# Mutating a nanobody against a DUF982 protein

The target is a DUF982 domain-containing protein from the Rhizobium/Agrobacterium group.

Target sequence: MSQHLWPTPIQFETSDGYAYSVNGPREALEALVSIFPDKFGSRYDEAVQACKAVLEGQAATDTTRSKFLSSLNENGLRVIDA

Starting nanobody, numbered sequentially: QVQLVESGGGLVQAGGSLRLSCAASGFTFSLNAMRWYRQAPGKEREWVAAIGKGGRNTYYADSVKGRFTISRDNAKNTVYLQMNSLKPEDTAVYYCNVVLLSQSGNADWYWGQGTQVTVSA

Backbone model:
Amino acid sequence: MSQHLWPTPIQFETSDGYAYSVNGPREALEALVSIFPDKFGSRYDEAVQACKAVLEGQAATDTTRSKFLSSLNENGLRVIDA
Amino acid sequence: QVQLVESGGGLVQAGGSLRLSCAASGFTFSLNAMRWYRQAPGKEREWVAAIGKGGRNTYYADSVKGRFTISRDNAKNTVYLQMNSLKPEDTAVYYCNVVLLSQSGNADWYWGQGTQVTVSA
Repeated sequence: MSQHLWPTPIQFETSDGYAYSVNGPREALEALVSIFPDKFGSRYDEAVQACKAVLEGQAATDTTRSKFLSSLNENGLRVIDA
Repeated sequence: QVQLVESGGGLVQAGGSLRLSCAASGFTFSLNAMRWYRQAPGKEREWVAAIGKGGRNTYYADSVKGRFTISRDNAKNTVYLQMNSLKPEDTAVYYCNVVLLSQSGNADWYWGQGTQVTVSA
């Protein structure tokens, strides 16, 4: 594992009923690109860029959690636990 | 290799309409959401519209809601943007976009060359 983990995971659900647990920027980026069905809005773009910057060693982990949450809200995905 | 090719831009009077197309290749089009962005001179590129992989869910920036319609044809690997009731502030280069996961687990943003839309008063 080359990435920092968030203090607590985020759990969310897609409209097809599958639930996911995300523990940090790497898993967040995988969810944003491979799991989000619609990928819209500026909060989505900010979350992708923030997670990408962490993976590239250009930013710290600490703001990615809140940006991922904002992207979930913007894209209408239900947060189960955060 | 991922390619996105926009077309359909041009000069149009305010109140007019244009239909943009984006032909996509080099990735599994039907499994990916597609997006339109625009960039006016001297401004940052901004999101305009998005369409989910099934074509059923569409989303729009507030500035274009009710005037623009995004659609897709998965058989033709093409996404469209129908722009009605055009205003001078819609003048921009329009780009289609897809975000794909790289083999390393990072994200790669793919853009077309853009198509110019100019709306005269």

All structures and effects on binding here are computational predictions, not measurements.

## N106Q

The binder's Asn106, in CDR3, hydrogen-bonds to target Glu56. Should the longer glutamine be a priority?

Result: No, predicted binding falls, and the starting sequence remains the working design. Gln106 loses the bond and only grazes the target, suggesting that the site suits a shorter side chain.

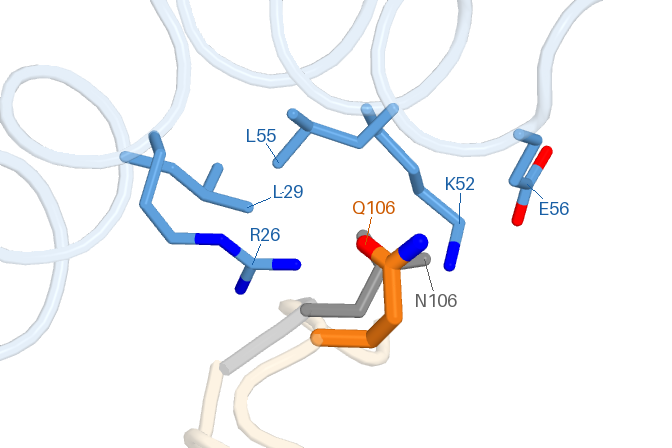
N106Q near target Arg26, Leu29, Lys52, Leu55 and Glu56, with the old side chain gray, the new one orange and the target blue. The close-ups each come from a single predicted structure, whose polar contacts are dashed; only those that persist from model to model count as bonds in the text.

## N106E

Glutamate adds both length and charge where the binder's Asn106 meets target Glu56. What happens to the bound state?

Result: It is predicted to be destabilised, and Asn106 stays. No reliable pose emerges. Extra length may again be the trouble, perhaps bringing the acid too near Glu56.

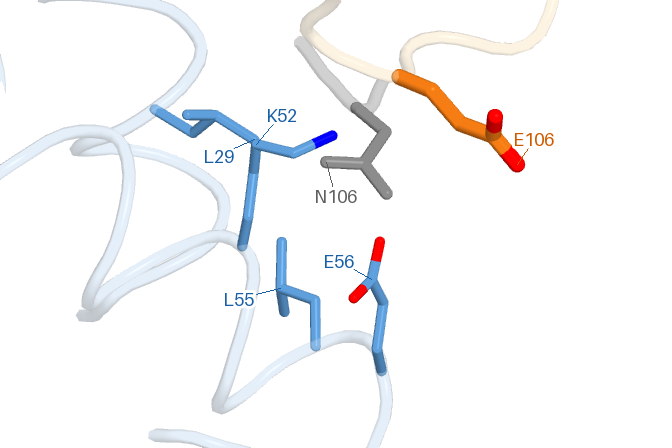
N106E with target Leu29, Lys52, Leu55 and Glu56.

## V99L

The binder's Val99, in CDR3, rests against target Val33. How does leucine alter recognition?

Result: Predicted recognition improves, and V99L enters the working design. Leu99 reaches target Tyr44 and Val48 as well as Val33, probably filling this hydrophobic patch better. The binder's Trp109 also shifts from target Asp45 toward Gln49 and Lys52.

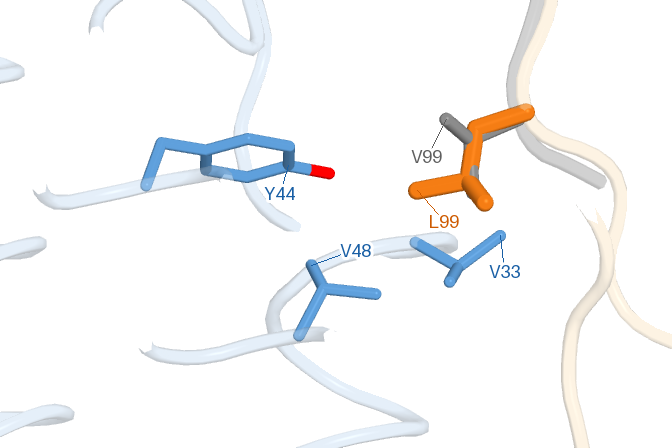
V99L with target Val33, Tyr44 and Val48.

## G105V, N106E and W109I

In the binder's CDR3, Gly105 skims target Arg26, Leu29 and Leu55, Asn106 bonds to Glu56, and Trp109 lies against Val48, Gln49 and Lys52. What does replacing all three do to binding strength?

Result: Predicted strength drops sharply, with no dependable pose, and the candidate is dropped. N106E was unfavorable alone, but the blame cannot be divided here.

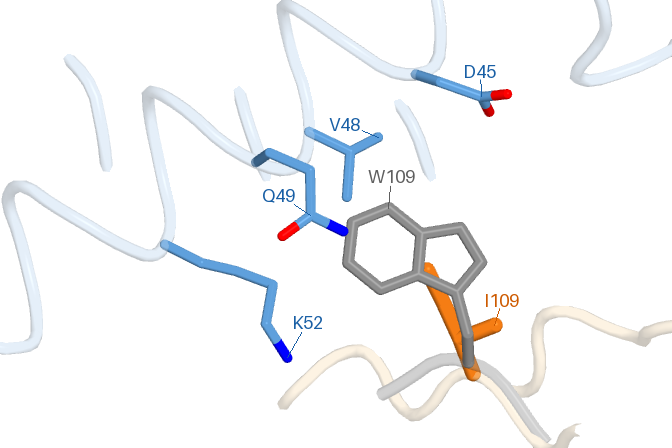
W109I with target Asp45, Val48, Gln49 and Lys52.

## Y59V

The binder's Tyr59, in CDR2, hydrogen-bonds to target Asp38 and packs against Asp38 and Phe40. Is a candidate with valine worth making?

Result: No, predicted binding falls steeply, so Tyr59 stays. The complex cannot be modelled confidently. Valine has neither ring nor hydroxyl, and this target loop may need both.

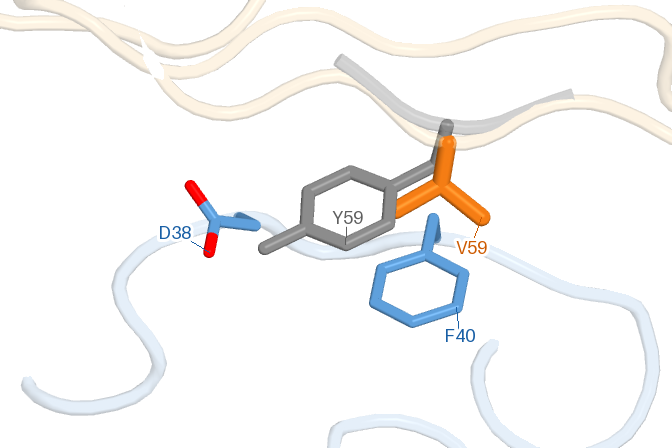
Y59V overlaid on the earlier design's pose, with target Asp38 and Phe40.

## W109Q

The binder's Trp109 covers Val48, Gln49 and Lys52 on a target helix. How does the bound state respond to glutamine?

Result: The modelled complex is less stable, and the mutation is set aside. Gln109 only brushes Gln49, and the binder's Asp108 loses its salt bridge to target Lys52. A flexible amide is probably a poor substitute for a ring over Val48.

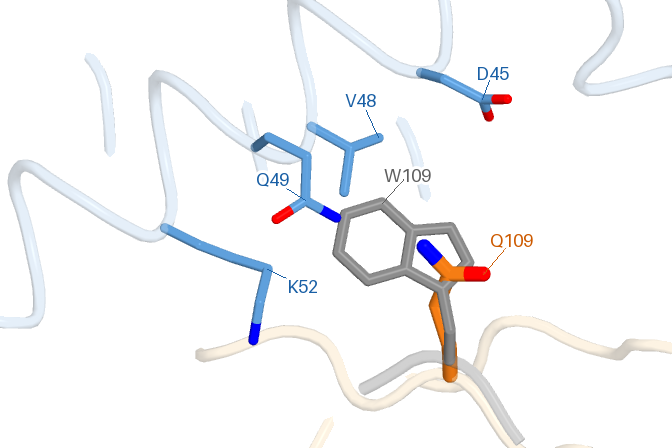
W109Q with target Asp45, Val48, Gln49 and Lys52.

## Y59L

Leucine offers more bulk than valine where the binder's Tyr59 meets target Asp38 and Phe40. How does it affect recognition?

Result: Predicted recognition is much worse, with no trustworthy pose, and Tyr59 remains. Hydrophobic bulk alone seems insufficient, and leucine cannot hydrogen-bond to Asp38.

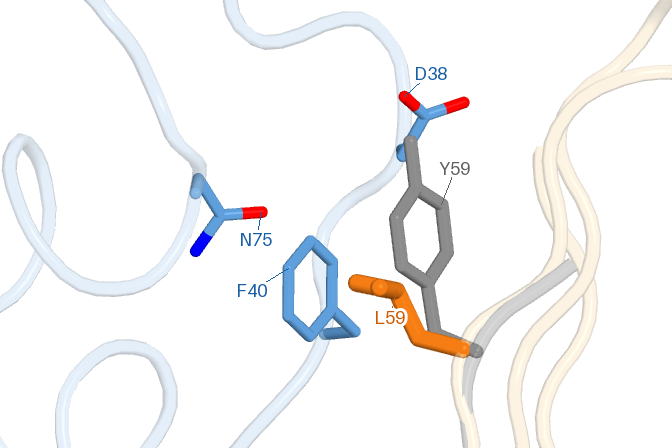
Y59L overlaid on the earlier design's pose, with target Asp38, Phe40 and Asn75.

## W109Y

Tyrosine puts a smaller ring and a hydroxyl where the binder's Trp109 contacts target Val48, Gln49 and Lys52. What is the impact on binding strength?

Result: Predicted strength rises greatly, and W109Y joins the working design. Tyr109 keeps the Val48 contact while packing against and hydrogen-bonding to target Asp45, a pairing that likely explains the gain. The binder's Ala107 now packs against target Lys52. The Asp108 salt bridge is lost here too, so it appears dispensable.

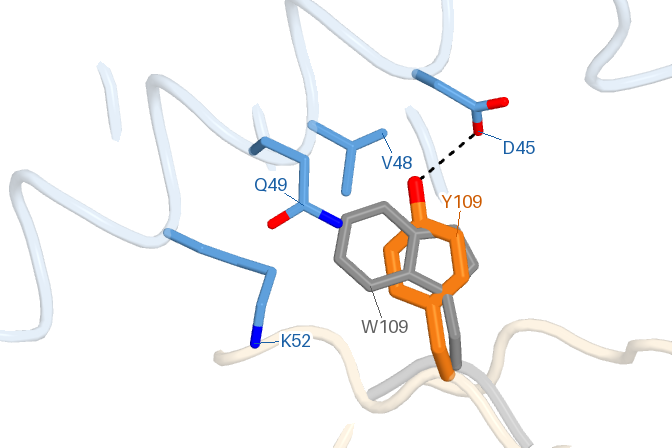
W109Y with target Asp45, Val48, Gln49 and Lys52.

## A33V

The binder's Ala33, in CDR1, sits against target Asp38 and Lys39. Does valine deserve priority?

Result: Not particularly. Predicted binding is about the same, and Ala33 stays. Valine touches the same residues, so its extra bulk seems tolerated without adding anything.

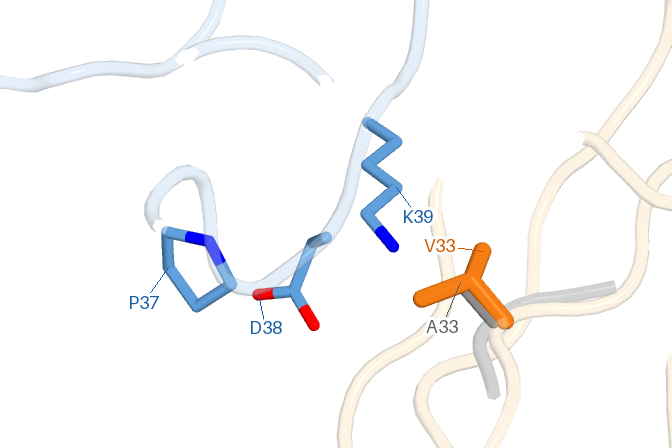
A33V with target Pro37, Asp38 and Lys39.

## A33V, L100F and N106D

The binder's Ala33 contacts target Asp38 and Lys39, Leu100 in CDR3 grazes target Val33, and Asn106 bonds to Glu56. How do these mutations together affect the bound state?

Result: It is predicted to be stabilised, and all three are carried forward. Asp106 forms a salt bridge with target Lys52, despite the like charge of Glu56 nearby. The backbone bond to target Arg26 passes from binder Ser104 to Gly105.

A33V was neutral alone and Phe100 still makes little contact, so the short acid is a plausible contributor, though no candidate isolates it.

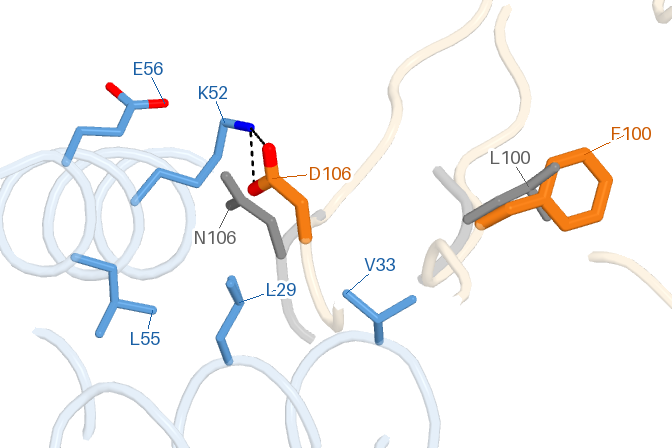
N106D and L100F with target Leu29, Val33, Lys52, Leu55 and Glu56.

## A50M

The binder's Ala50, in CDR2, lies against target Phe40. What does methionine do to recognition?

Result: Predicted recognition worsens greatly, and Ala50 is kept. No pose is convincing, perhaps because Phe40 leaves no room for a long side chain.

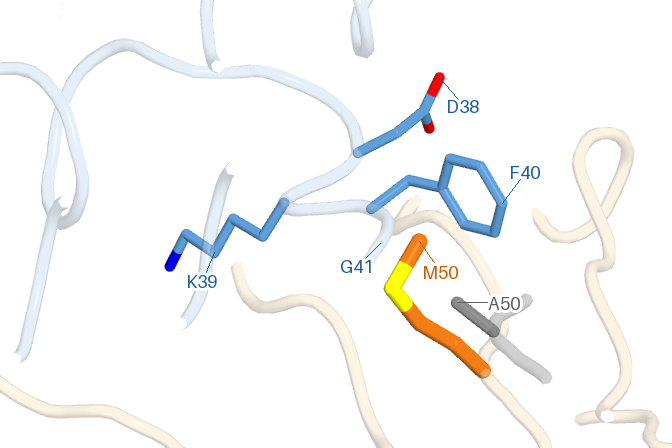
A50M with target Asp38, Lys39, Phe40 and Gly41.

## Y109F

The binder's Tyr109 bonds to target Asp45 and packs against Val48. How does removing just its hydroxyl change binding strength?

Result: Predicted strength decreases, so Tyr109 stays. Phe109 keeps the Val48 contact but loses the hydrogen bond, good evidence that the hydroxyl contributes.

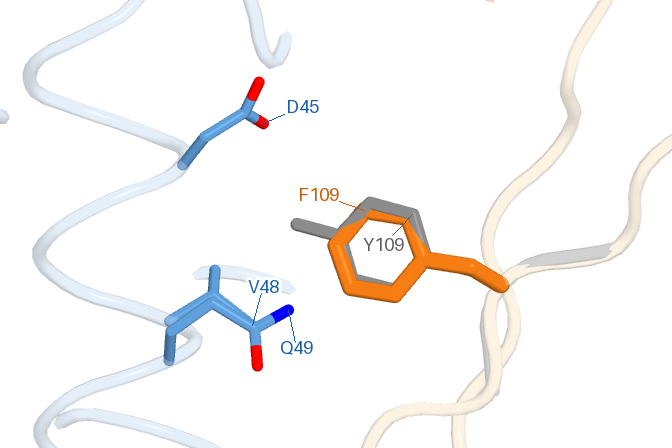
Y109F with target Asp45, Val48 and Gln49.

## V33A, F100L and Y109D

The binder's Val33 touches target Asp38, Phe100 skims target Val33, and Tyr109 engages Asp45 and Val48. Should a candidate that reverts the first two and makes the third acidic be prioritized?

Result: No, predicted binding falls heavily, and the working design stands. Asp109 takes over target Lys52 from binder Asp106, and binder Arg35 loses its bond to the target Lys39 backbone. Losing the tyrosine is a likely cause, though the reversions may contribute.

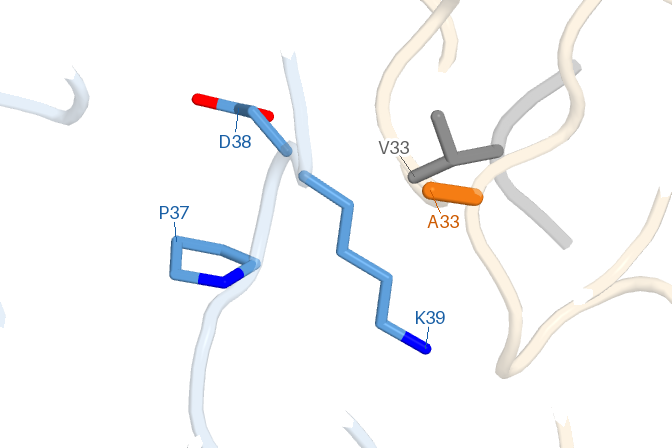
V33A with target Pro37, Asp38 and Lys39.

## G52P, Y59R and F100I

The binder's Gly52, in CDR2, lightly touches target Asp38, Tyr59 holds Asp38 and Phe40, and Phe100 grazes target Val33. What becomes of the bound state when all three change?

Result: It is strongly destabilised in the prediction, and none is kept. Arg59 makes a salt bridge to Asp38 and still contacts Phe40, but binder Ala50 loses its Phe40 contact. Proline or arginine may disturb the fit of CDR2, though their effects cannot be separated.

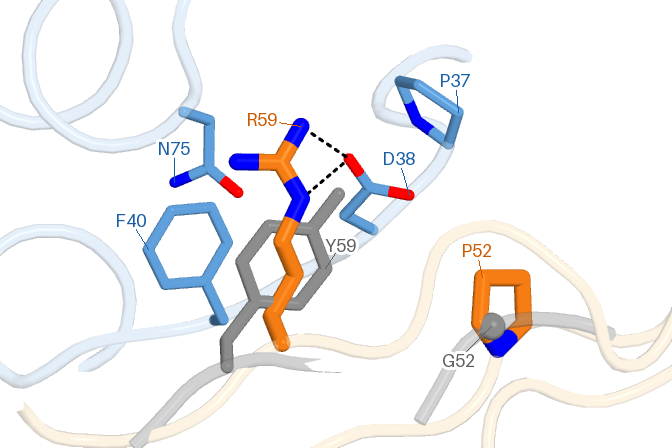
Y59R and G52P with target Pro37, Asp38, Phe40 and Asn75.

## G52P, G105Y and Y109P

The binder's Gly52 skims target Asp38, the Gly105 backbone bonds to Arg26, and Tyr109 engages Asp45 and Val48. How does recognition fare with two prolines and a new tyrosine?

Result: Predicted recognition is far poorer, and the candidate is discarded. Pro52 packs against Asp38, but binder Asn57 loses its bond to that residue. Tyr105 gives up the Arg26 bond, and Pro109 makes no lasting contact. Any of these losses could matter.

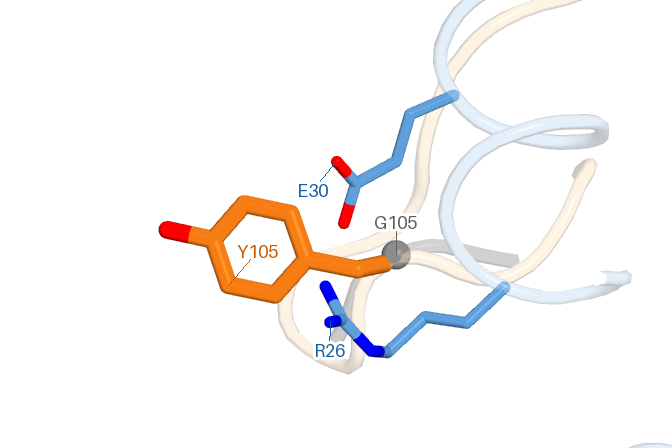
G105Y with target Arg26 and Glu30.

## R35Y

The binder's Arg35, in CDR1, forms a salt bridge with target Asp45 and bonds to the Lys39 backbone. What does tyrosine do to binding strength?

Result: Predicted strength plunges, with no reliable pose, and Arg35 stays. A neutral ring cannot supply the salt bridge and probably cannot link the target's loop and helix as arginine does.

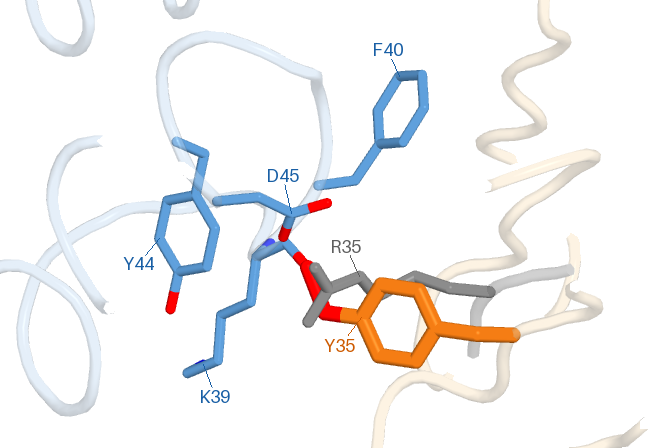
R35Y with target Lys39, Phe40, Tyr44 and Asp45.

## A50V

Valine is a smaller step up than methionine where the binder's Ala50 meets target Phe40. Is it worth prioritizing?

Result: No, predicted binding is much weaker, and Ala50 remains. Val50 still packs against Phe40, so the contacts do not explain the drop. Together with methionine, it suggests a tight size limit.

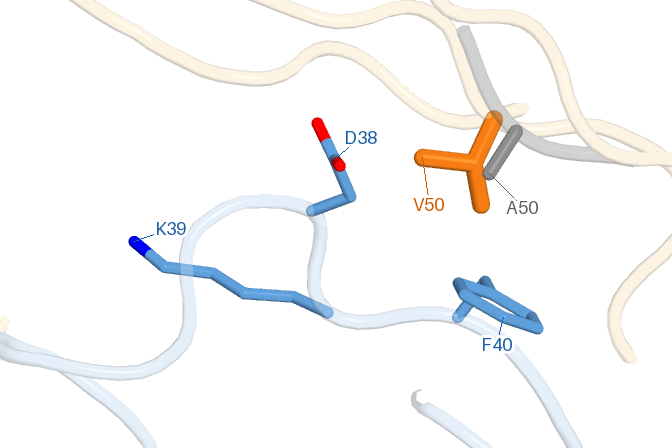
A50V with target Asp38, Lys39 and Phe40.

## Y59K

Lysine brings a positive charge where the binder's Tyr59 bonds to target Asp38 and lies against Phe40. What is the effect on the bound state?

Result: The modelled complex is far less stable, so Tyr59 stays. Lys59 keeps the Phe40 contact but leaves Asp38 and bonds to the target Glu74 backbone. A flexible chain apparently cannot replace the rigid ring and its hydroxyl.

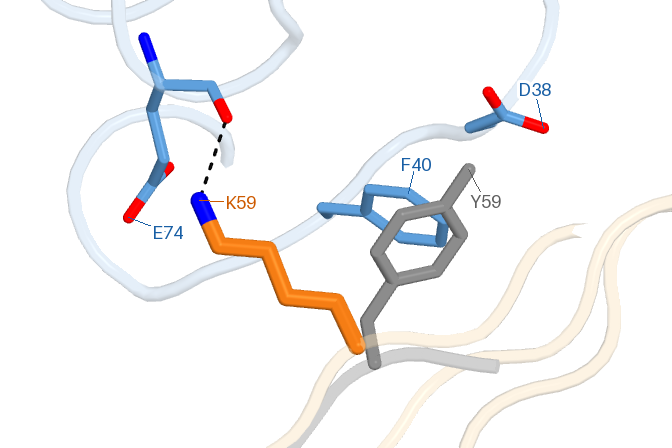
Y59K with target Asp38, Phe40 and Glu74.

## What the predictions favor

The best design carries A33V, V99L, L100F, N106D and W109Y. It has a confidently modelled interface and is predicted to bind far better than the start.

Final sequence: QVQLVESGGGLVQAGGSLRLSCAASGFTFSLNVMRWYRQAPGKEREWVAAIGKGGRNTYYADSVKGRFTISRDNAKNTVYLQMNSLKPEDTAVYYCNVLFLSQSGDADYYWGQGTQVTVSA

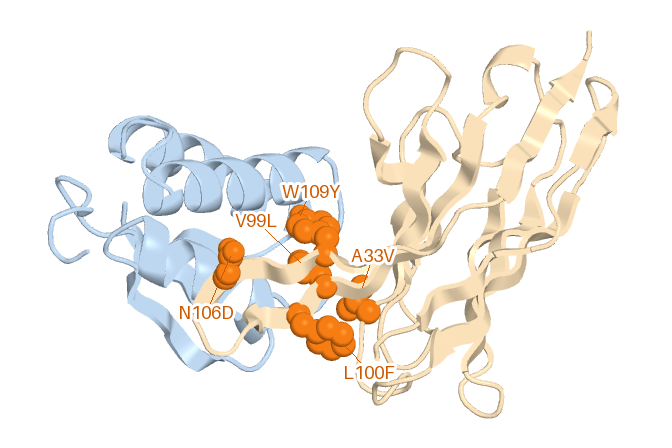
The final complex, with the target pale blue, the binder pale orange and the mutated side chains as orange spheres.

At the target loop around Asp38 and Phe40, the predictions favor a binder with Tyr59 for packing and hydrogen bonding, and a small Ala50. Binder Trp47 and Asn57 also contact this loop, while position 33 accepts alanine or valine.

Target Asp45 is best met by the binder's positive Arg35 and the hydroxyls of Tyr37 and Tyr109, with the Tyr109 ring covering target Val48. The hydrophobic patch around target Val33 favors leucine over valine at binder position 99. Near target Lys52 and Glu56, binder position 106 seems to suit a short asparagine or aspartate.

The predictions argue against enlarging the binder's Ala50, lengthening residue 106, or replacing Arg35, Tyr59 or Tyr109. Even a new salt bridge does not ensure better predicted binding when a well-placed tyrosine is given up for it.